This site poses a problem of mixed chemistry: leucines and tyrosines lie among amides and positively charged side chains, so a binder must cover nonpolar surface while satisfying the polar groups beside it. The target is a MarR family EPS-associated transcriptional regulator from Sphingomonadales, possibly a single domain of it, and the binder is a helical 93-residue minibinder.

Target sequence: MARLSERESLDYELMLLLEQNPELSQRELSRRLGISLGRVNYCLQALAAKGWVKLENFRQSSHKQRYIYALTPDGIASKGAMTGRFLKRKLAEYDHLKAQIALLERELPKRGGDAK

Starting binder sequence: ARRELERIIERFARNDDDDDDADDDLAFLFSLAINRIARRAIEDDADDAESIRRLERKFQNALNDFYDNPGYTPAQLAALAREFFDRLEARQR

Modelled complex:
Amino acid sequence: MARLSERESLDYELMLLLEQNPELSQRELSRRLGISLGRVNYCLQALAAKGWVKLENFRQSSHKQRYIYALTPDGIASKGAMTGRFLKRKLAEYDHLKAQIALLERELPKRGGDAK
Amino acid sequence: ARRELERIIERFARNDDDDDDADDDLAFLFSLAINRIARRAIEDDADDAESIRRLERKFQNALNDFYDNPGYTPAQLAALAREFFDRLEARQR
């Protein structure tokens, strides 16, 4: 089973965040994903074009008009179909990070430079 | 459809305050409306599909500049969206 591409993985992460927290703003999504605001907007547009995300009015004060980015039923189904491939990608990333940490721990100088 | 884009443009042009999240949401609405209109126009006239896709791409590039490097003001984005709509209307007669 082929793991998700970088773009597909980002689509999945966006949908996962929105499913868990539909009230997240684009700026909050940008911070959580570690990507630029323009990139968040581009990905949201692509998801909306596929019919997986829609924009809904959010009840707000007269000073602010806010919206939420909600998954559609097609979006929920498509995310579910991608879950296994996304998990495979994340496990590979975890294994890689684990190996990097192990290498760094071996290179870390001992605090016992003063110890005898 | 076309009336909805006019309402979005009016909101964009009127609201110049410091609510960045509201501006982001409004820019997303612009992009979504333009994409929807472009897809319908391509369905109605496949012979001009490449020209329509190129025009939509120009708008998407302007939107990216608005977010990442403010090369466009909200008023300029609204003007670009109106130009896009006017071109499509001219093609529909």

Nothing was measured in an assay; all structures and effects on binding are model predictions. Every replacement is in the binder, and each mutant is built from, and compared with, the best design so far.

## Mutant 1: position 28

The first replacement is Phe28 to Ile, in the binder's second helix, where the ring lies against target Leu44, Gln45, Leu55 and Tyr69. Predicted affinity is essentially unchanged, and Phe stays. Ile keeps all four partners and adds target Gln26 and Asn41, suggesting that this largely nonpolar patch does not require an aromatic ring.

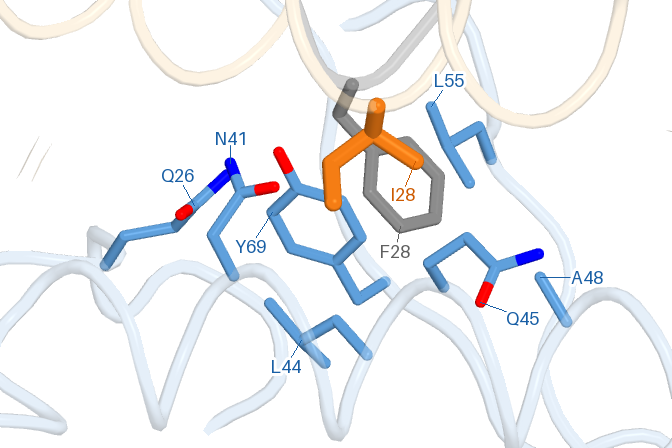
Phe28 to Ile near target Leu44, Gln45, Leu55 and Tyr69, with the old side chain gray, the new one orange and target residues blue. Only one of the repeated predictions is pictured each time, with dashes for its possible hydrogen bonds; the text counts only contacts that most of the models share.

## Mutant 2: positions 67 and 68

Tyr67 to Ala and Asp68 to Lys alter the third helix. The binder's Tyr67 touches target Leu37, Gly38 and Asn41, hydrogen-bonding to the last, while Asp68 bonds to the Gly38 backbone. The calculation disfavors the pair. No reliable binding geometry emerges; lost packing, the loss of a hydrogen-bond acceptor, or both could be responsible.

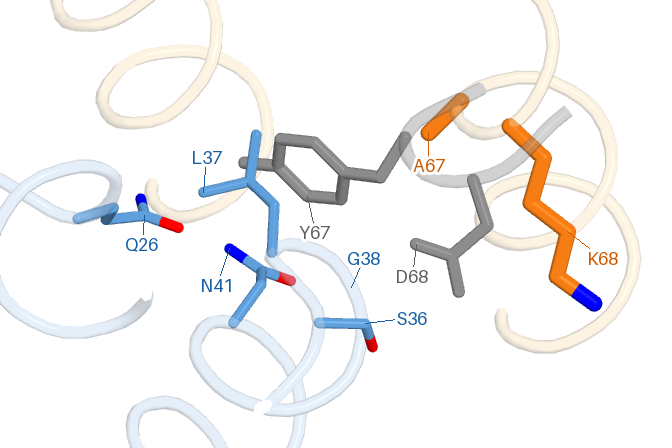
Tyr67 to Ala and Asp68 to Lys, overlaid on the earlier pose near target Leu37, Gly38 and Asn41.

## Mutant 3: position 32

Leu32 to Pro changes a second-helix residue that only grazes target Ala48. Predicted affinity falls sharply, and the model cannot place the binder with confidence. Proline lacks a backbone amide hydrogen and probably distorts this contact-rich helix.

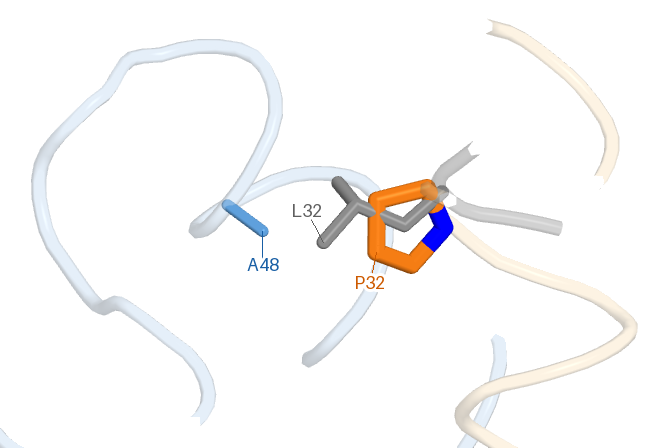
Leu32 to Pro beside target Ala48.

## Mutant 4: positions 11 and 28

Arg11 to Glu, in the first helix, accompanies Phe28 to Ile. Arg11 hydrogen-bonds to target Tyr67, and Phe28 covers the patch around target Leu55. The calculation shows no clear preference, so neither is kept. Glu11 just brushes target Lys64 and Gln65, while Ile28 misses Tyr69. Since Ile28 alone is also neutral, the Arg11 bond appears dispensable.

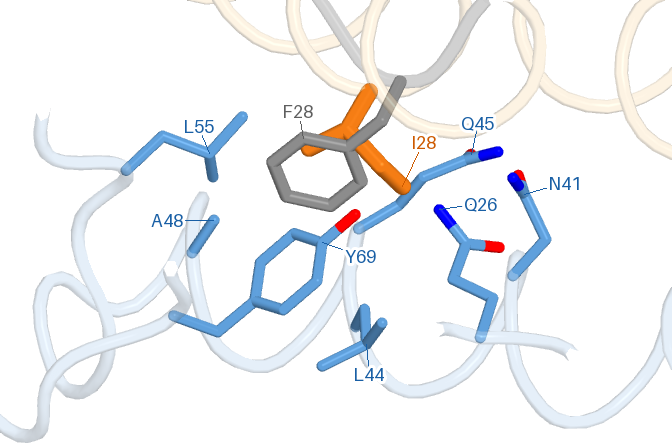
Phe28 to Ile among target Asn41, Leu44, Gln45 and Leu55.

## Mutant 5: position 28

Phe28 to Leu offers another side chain to target Leu44, Gln45, Leu55 and Tyr69. Predicted affinity rises, making this the best design so far. Leu keeps those partners, while binder Ala22 gains contact with target Arg66, Ser31 bonds to Asn41 and Leu32 meets Gln45. Leucine's shape may let the helix seat better than either the ring or β-branched Ile does.

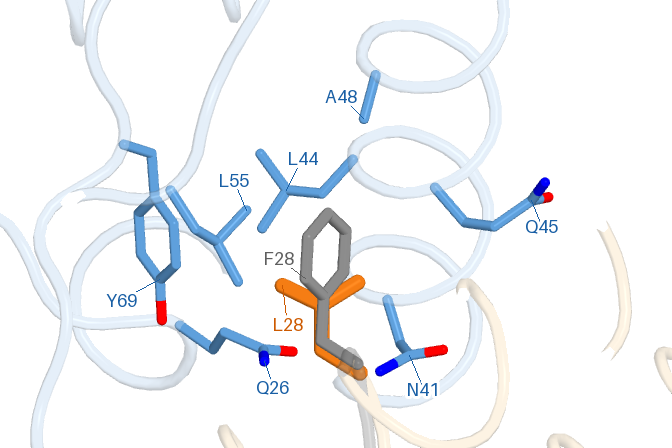
Phe28 to Leu among target Leu44, Gln45, Leu55 and Tyr69.

## Mutant 6: position 23

Asp23 to Gln neutralizes a second-helix residue that forms a salt bridge with target Lys64. Predicted affinity holds about level, and Asp stays. Gln finds no lasting partner, and binder Asn15 and Ala22 also lose contacts with the target's Lys64 region. The bridge may be too exposed to water to contribute much.

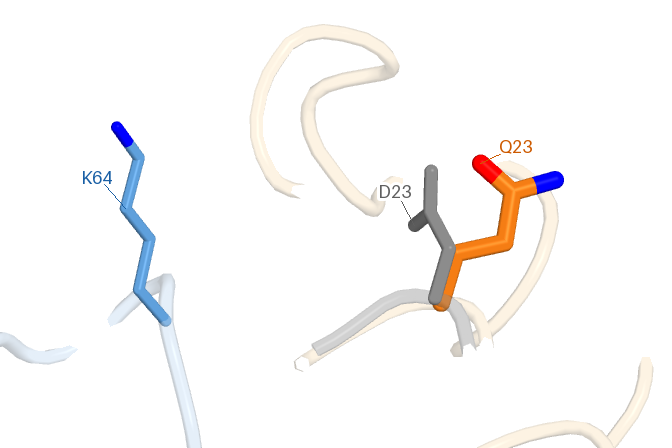
Asp23 to Gln near target Lys64.

## Mutant 7: position 22

Ala22 to Leu enlarges a second-helix side chain resting against target Lys64 and Arg66. The replacement is expected to hurt. Leu only skims target Gln65, and the salt bridges from binder Asp23 to Lys64 and Asp25 to Arg66 disappear. The extra bulk probably pushes these charged partners apart.

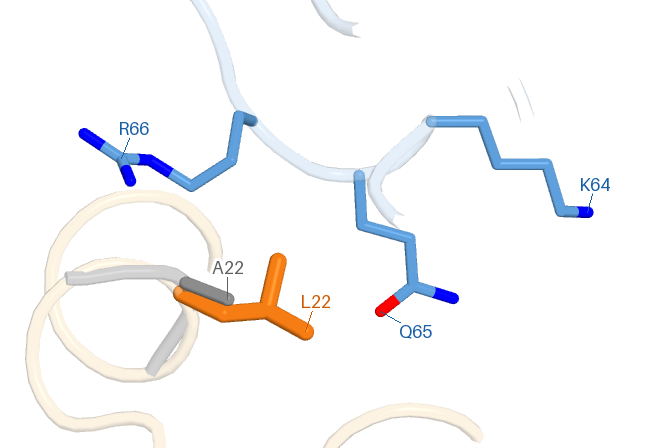
Ala22 to Leu near target Lys64, Gln65 and Arg66.

## Mutant 8: positions 14 and 28

Arg14 to Gly is paired with Leu28 to His. Arg14, in the first helix, touches target His63, and Leu28 occupies the nonpolar patch. The calculation strongly disfavors this mutant. Gly14 makes no stable contact, although His28 keeps leucine's partners and adds a hydrogen bond to target Asn41. Burying a polar ring may be costly, or glycine may loosen the helix; the two effects cannot be separated.

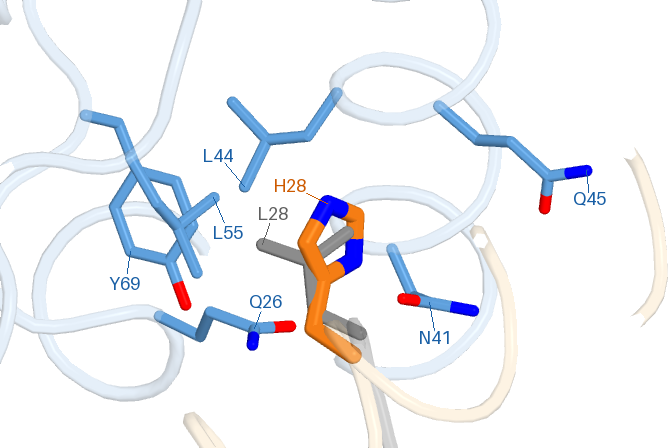
Leu28 to His among target Asn41, Leu44, Gln45, Leu55 and Tyr69.

## Mutant 9: positions 39 and 68

Arg39 to Trp and Asp68 to His replace two hydrogen-bonding residues. Binder Arg39, in the second helix, reaches the backbone of target Ala49; Asp68 bonds to target Ser36 and the Gly38 backbone. Predicted affinity drops steeply, leaving no dependable docked structure. A carboxylate suits the exposed backbone at the start of a target helix, and His may substitute poorly, but bulky Trp could equally be responsible.

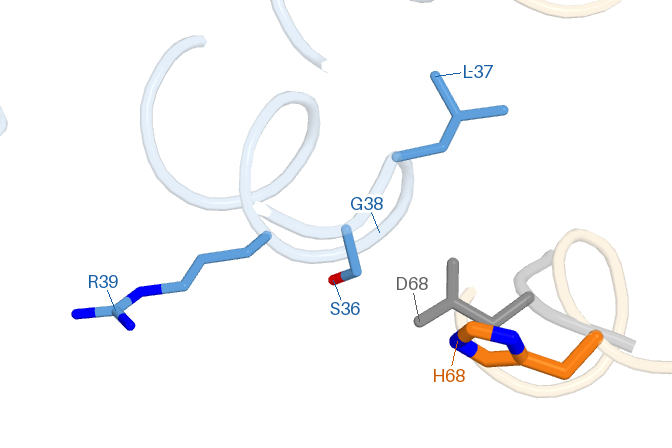
Asp68 to His near target Ser36, Leu37 and Gly38.

## Mutant 10: position 31

Ser31 to Gln lengthens a second-helix residue that hydrogen-bonds to target Asn41 and touches Gln45. The calculation disfavors it. Gln bonds to Gln45 instead, while binder Arg39 and Asp68 lose their bonds to the target backbone. Trading away the Asn41 bond may shift the binder unfavorably.

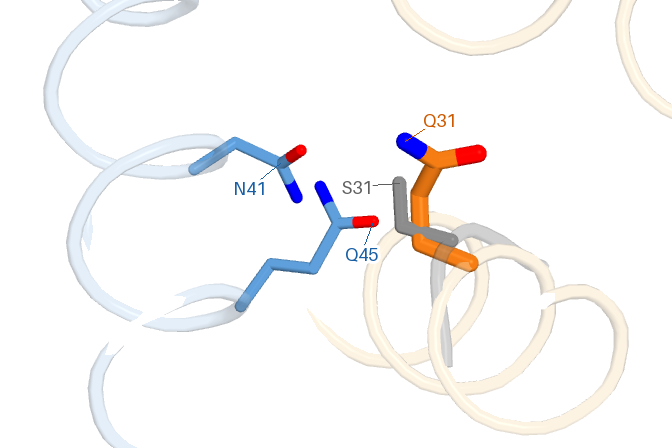
Ser31 to Gln beside target Asn41 and Gln45.

## Mutant 11: positions 22 and 24

Ala22 to Arg comes with Asp24 to Glu. Ala22 lies against target Lys64 and Arg66, while Asp24 bridges to Arg27 and makes a backbone hydrogen bond with Gln26. The pair is expected to hurt greatly, and the binder's placement becomes uncertain. Arg would bring bulk and positive charge beside two basic residues, though the longer Glu may also fit poorly.

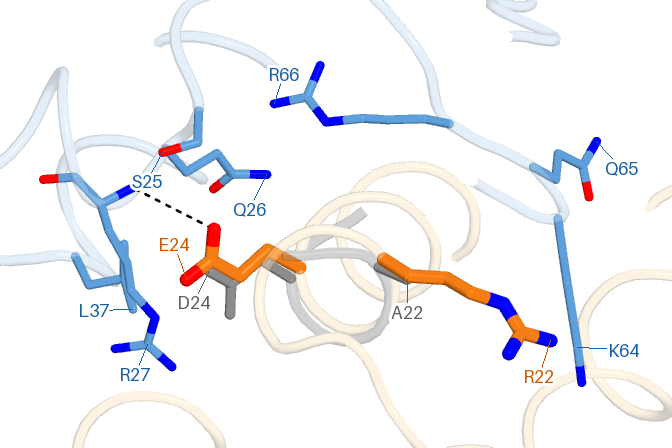
Ala22 to Arg and Asp24 to Glu near target Gln26, Arg27, Lys64 and Arg66.

## Mutant 12: position 23

Asp23 to Asn preserves the shape of target Lys64's salt-bridge partner but removes its charge. The calculation is indifferent, and Asp remains. Like Gln, Asn has no persistent target contact, again suggesting that this bridge matters little.

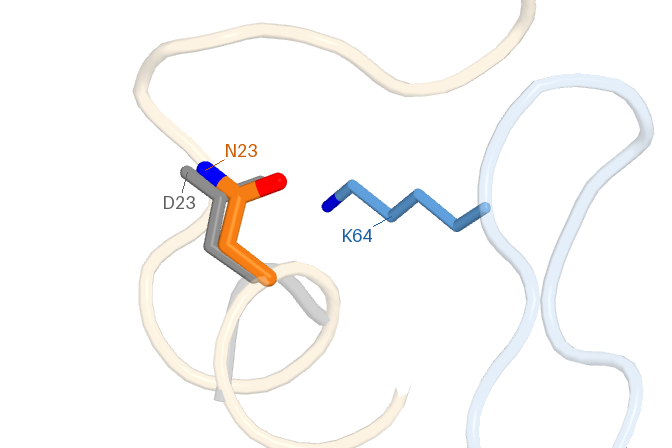
Asp23 to Asn near target Lys64.

## Mutant 13: positions 23 and 28

Asp23 to Asn is now combined with Leu28 to Asn, altering both the bridge to target Lys64 and the packing around Leu55. Predicted affinity falls heavily, with no convincing complex. Because Asn23 alone is neutral, Asn28 is the likely cause: a small polar amide would cover the nonpolar patch poorly.

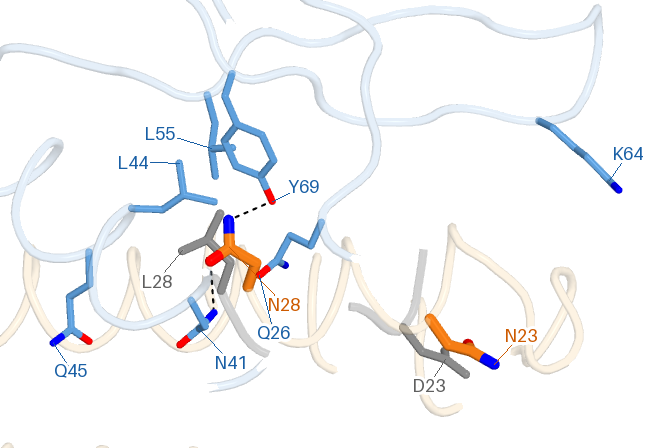
Asp23 to Asn and Leu28 to Asn near target Leu44, Leu55, Lys64 and Tyr69.

## Mutant 14: positions 28 and 32

Leu28 to Arg and Leu32 to Tyr replace neighbors one helical turn apart, both touching target Gln45 and Leu55. This mutant is strongly disfavored by the calculation, which settles on no trustworthy arrangement. A buried charge at 28 or crowding at 32 could explain the result.

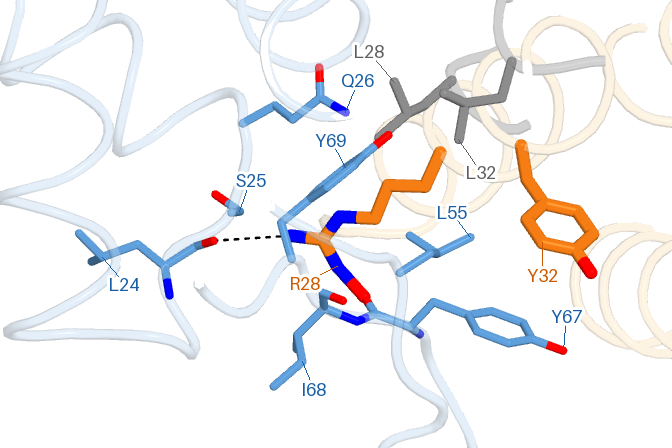
Leu28 to Arg and Leu32 to Tyr, with target Gln26, Leu55, Tyr67 and Tyr69.

## Mutant 15: positions 31 and 86

Ser31 to Arg accompanies Asp86 to Arg. Ser31 contacts target Asn41 and Gln45, whereas Asp86, in the fourth helix, has no regular target partner. The calculation favors the pair, and both are carried forward. Unlike Gln31, Arg31 retains the Asn41 hydrogen bond, and it lies along Asn41, Tyr42 and Gln45. Binder Asp24 also gains a backbone hydrogen bond with Asn41. Arg86 stays clear of the target, so Arg31 is the more plausible contributor, although it is not tested alone.

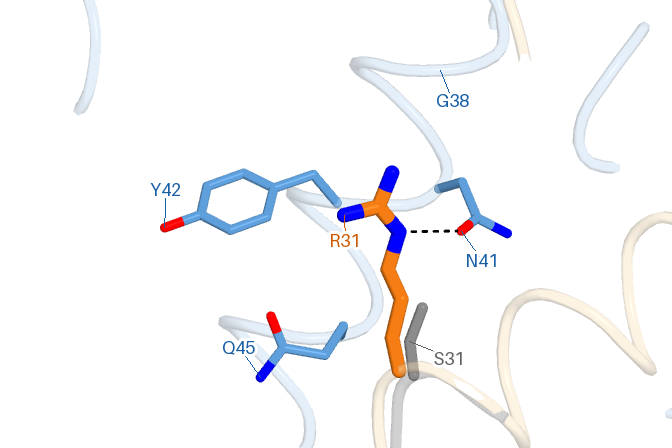
Ser31 to Arg beside target Asn41, Tyr42 and Gln45.

## Mutant 16: positions 27 and 67

Ala27 to Ile is paired with Tyr67 to Leu. Ala27, in the second helix, hardly reaches target Asn41, and the binder's Tyr67 now rests on Gly38. The combination is expected to help and becomes the best design so far. Ile27 remains marginal, Leu67 covers both Gly38 and Asn41, and binder Asp25 gains a bond to target Gln26. Leu may fit this shallow surface more closely, but credit cannot be divided between the replacements.

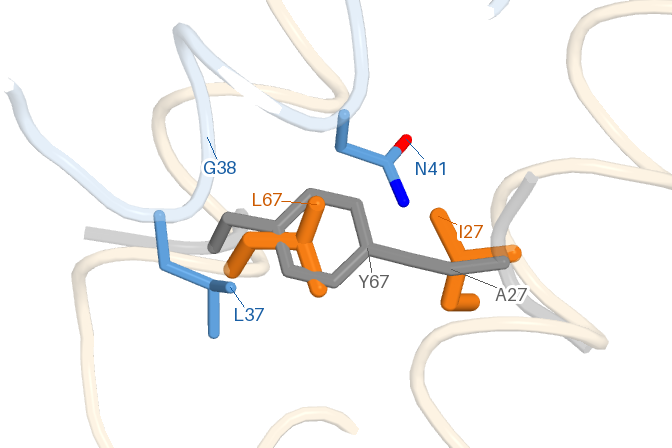
Ala27 to Ile and Tyr67 to Leu near target Leu37, Gly38 and Asn41.

## Mutant 17: positions 20 and 65

Asp20 to Leu and Asp65 to Arg remove two acids. Asp20, early in the second helix, touches target Arg27; Asp65, in the third, has no consistent target contact. Predicted affinity falls a long way, and no binding mode is well supported. Both replacements could weaken attraction to the basic site, and losing Asp20 might also destabilize the start of its helix.

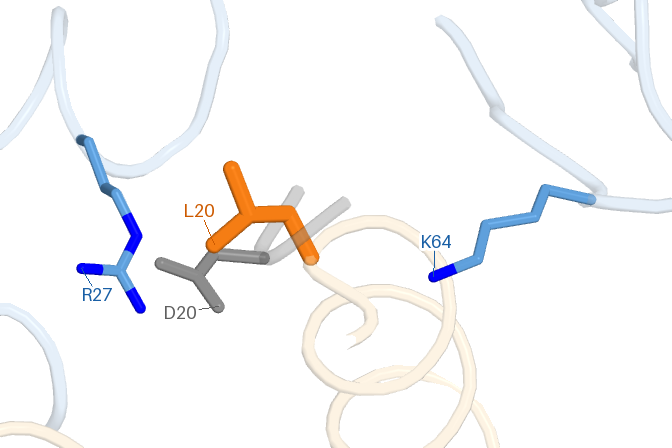
Asp20 to Leu, overlaid on the earlier pose near target Arg27 and Lys64.

## The resulting design

The best design overall is mutant 16, carrying Ala27 to Ile, Phe28 to Leu, Ser31 to Arg, Tyr67 to Leu and Asp86 to Arg. The calculation favors it strongly over the start and models its interface with confidence.

Final binder sequence: ARRELERIIERFARNDDDDDDADDDLILLFRLAINRIARRAIEDDADDAESIRRLERKFQNALNDFLDNPGYTPAQLAALAREFFRRLEARQR

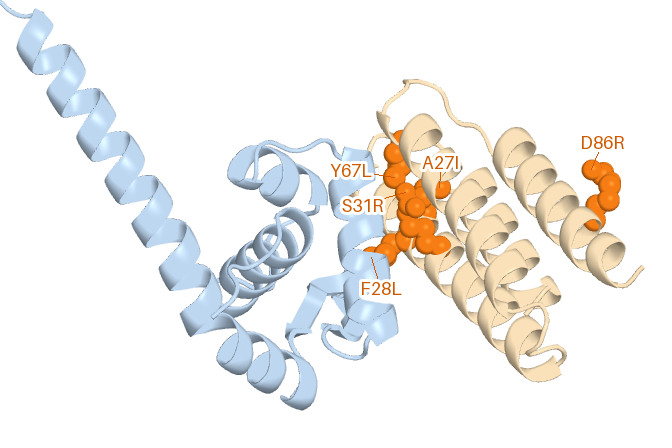
The final complex, with the target pale blue, the binder pale orange and side chains that differ from the start as orange spheres.

The predictions favor a binder whose second helix presents a nonpolar center with polar flanks. Leu is preferred at 28, against target Leu44, Leu55 and Tyr69, supported by Leu29 on target Tyr67 and Leu32 on Ala48 and Leu55. On one flank, binder Asp24 pairs with target Arg27, and Asp21 and Asp25 with Arg66, while position 22 is best kept small. On the other, the favored designs hydrogen-bond to target Asn41 from position 31, where Arg also covers Tyr42. The third helix contributes Leu67 over target Gly38 and Asn41, and Asp68 as an acceptor for Ser36 and the Gly38 backbone.

Binder positions 11 and 23 appear tolerant. The calculation argues against Pro at 32, Gln at 31, bulk at 22 and, most likely, polar residues at 28. On the weaker evidence of paired replacements, it also favors leaving the aspartates at 20, 24 and 68 in place.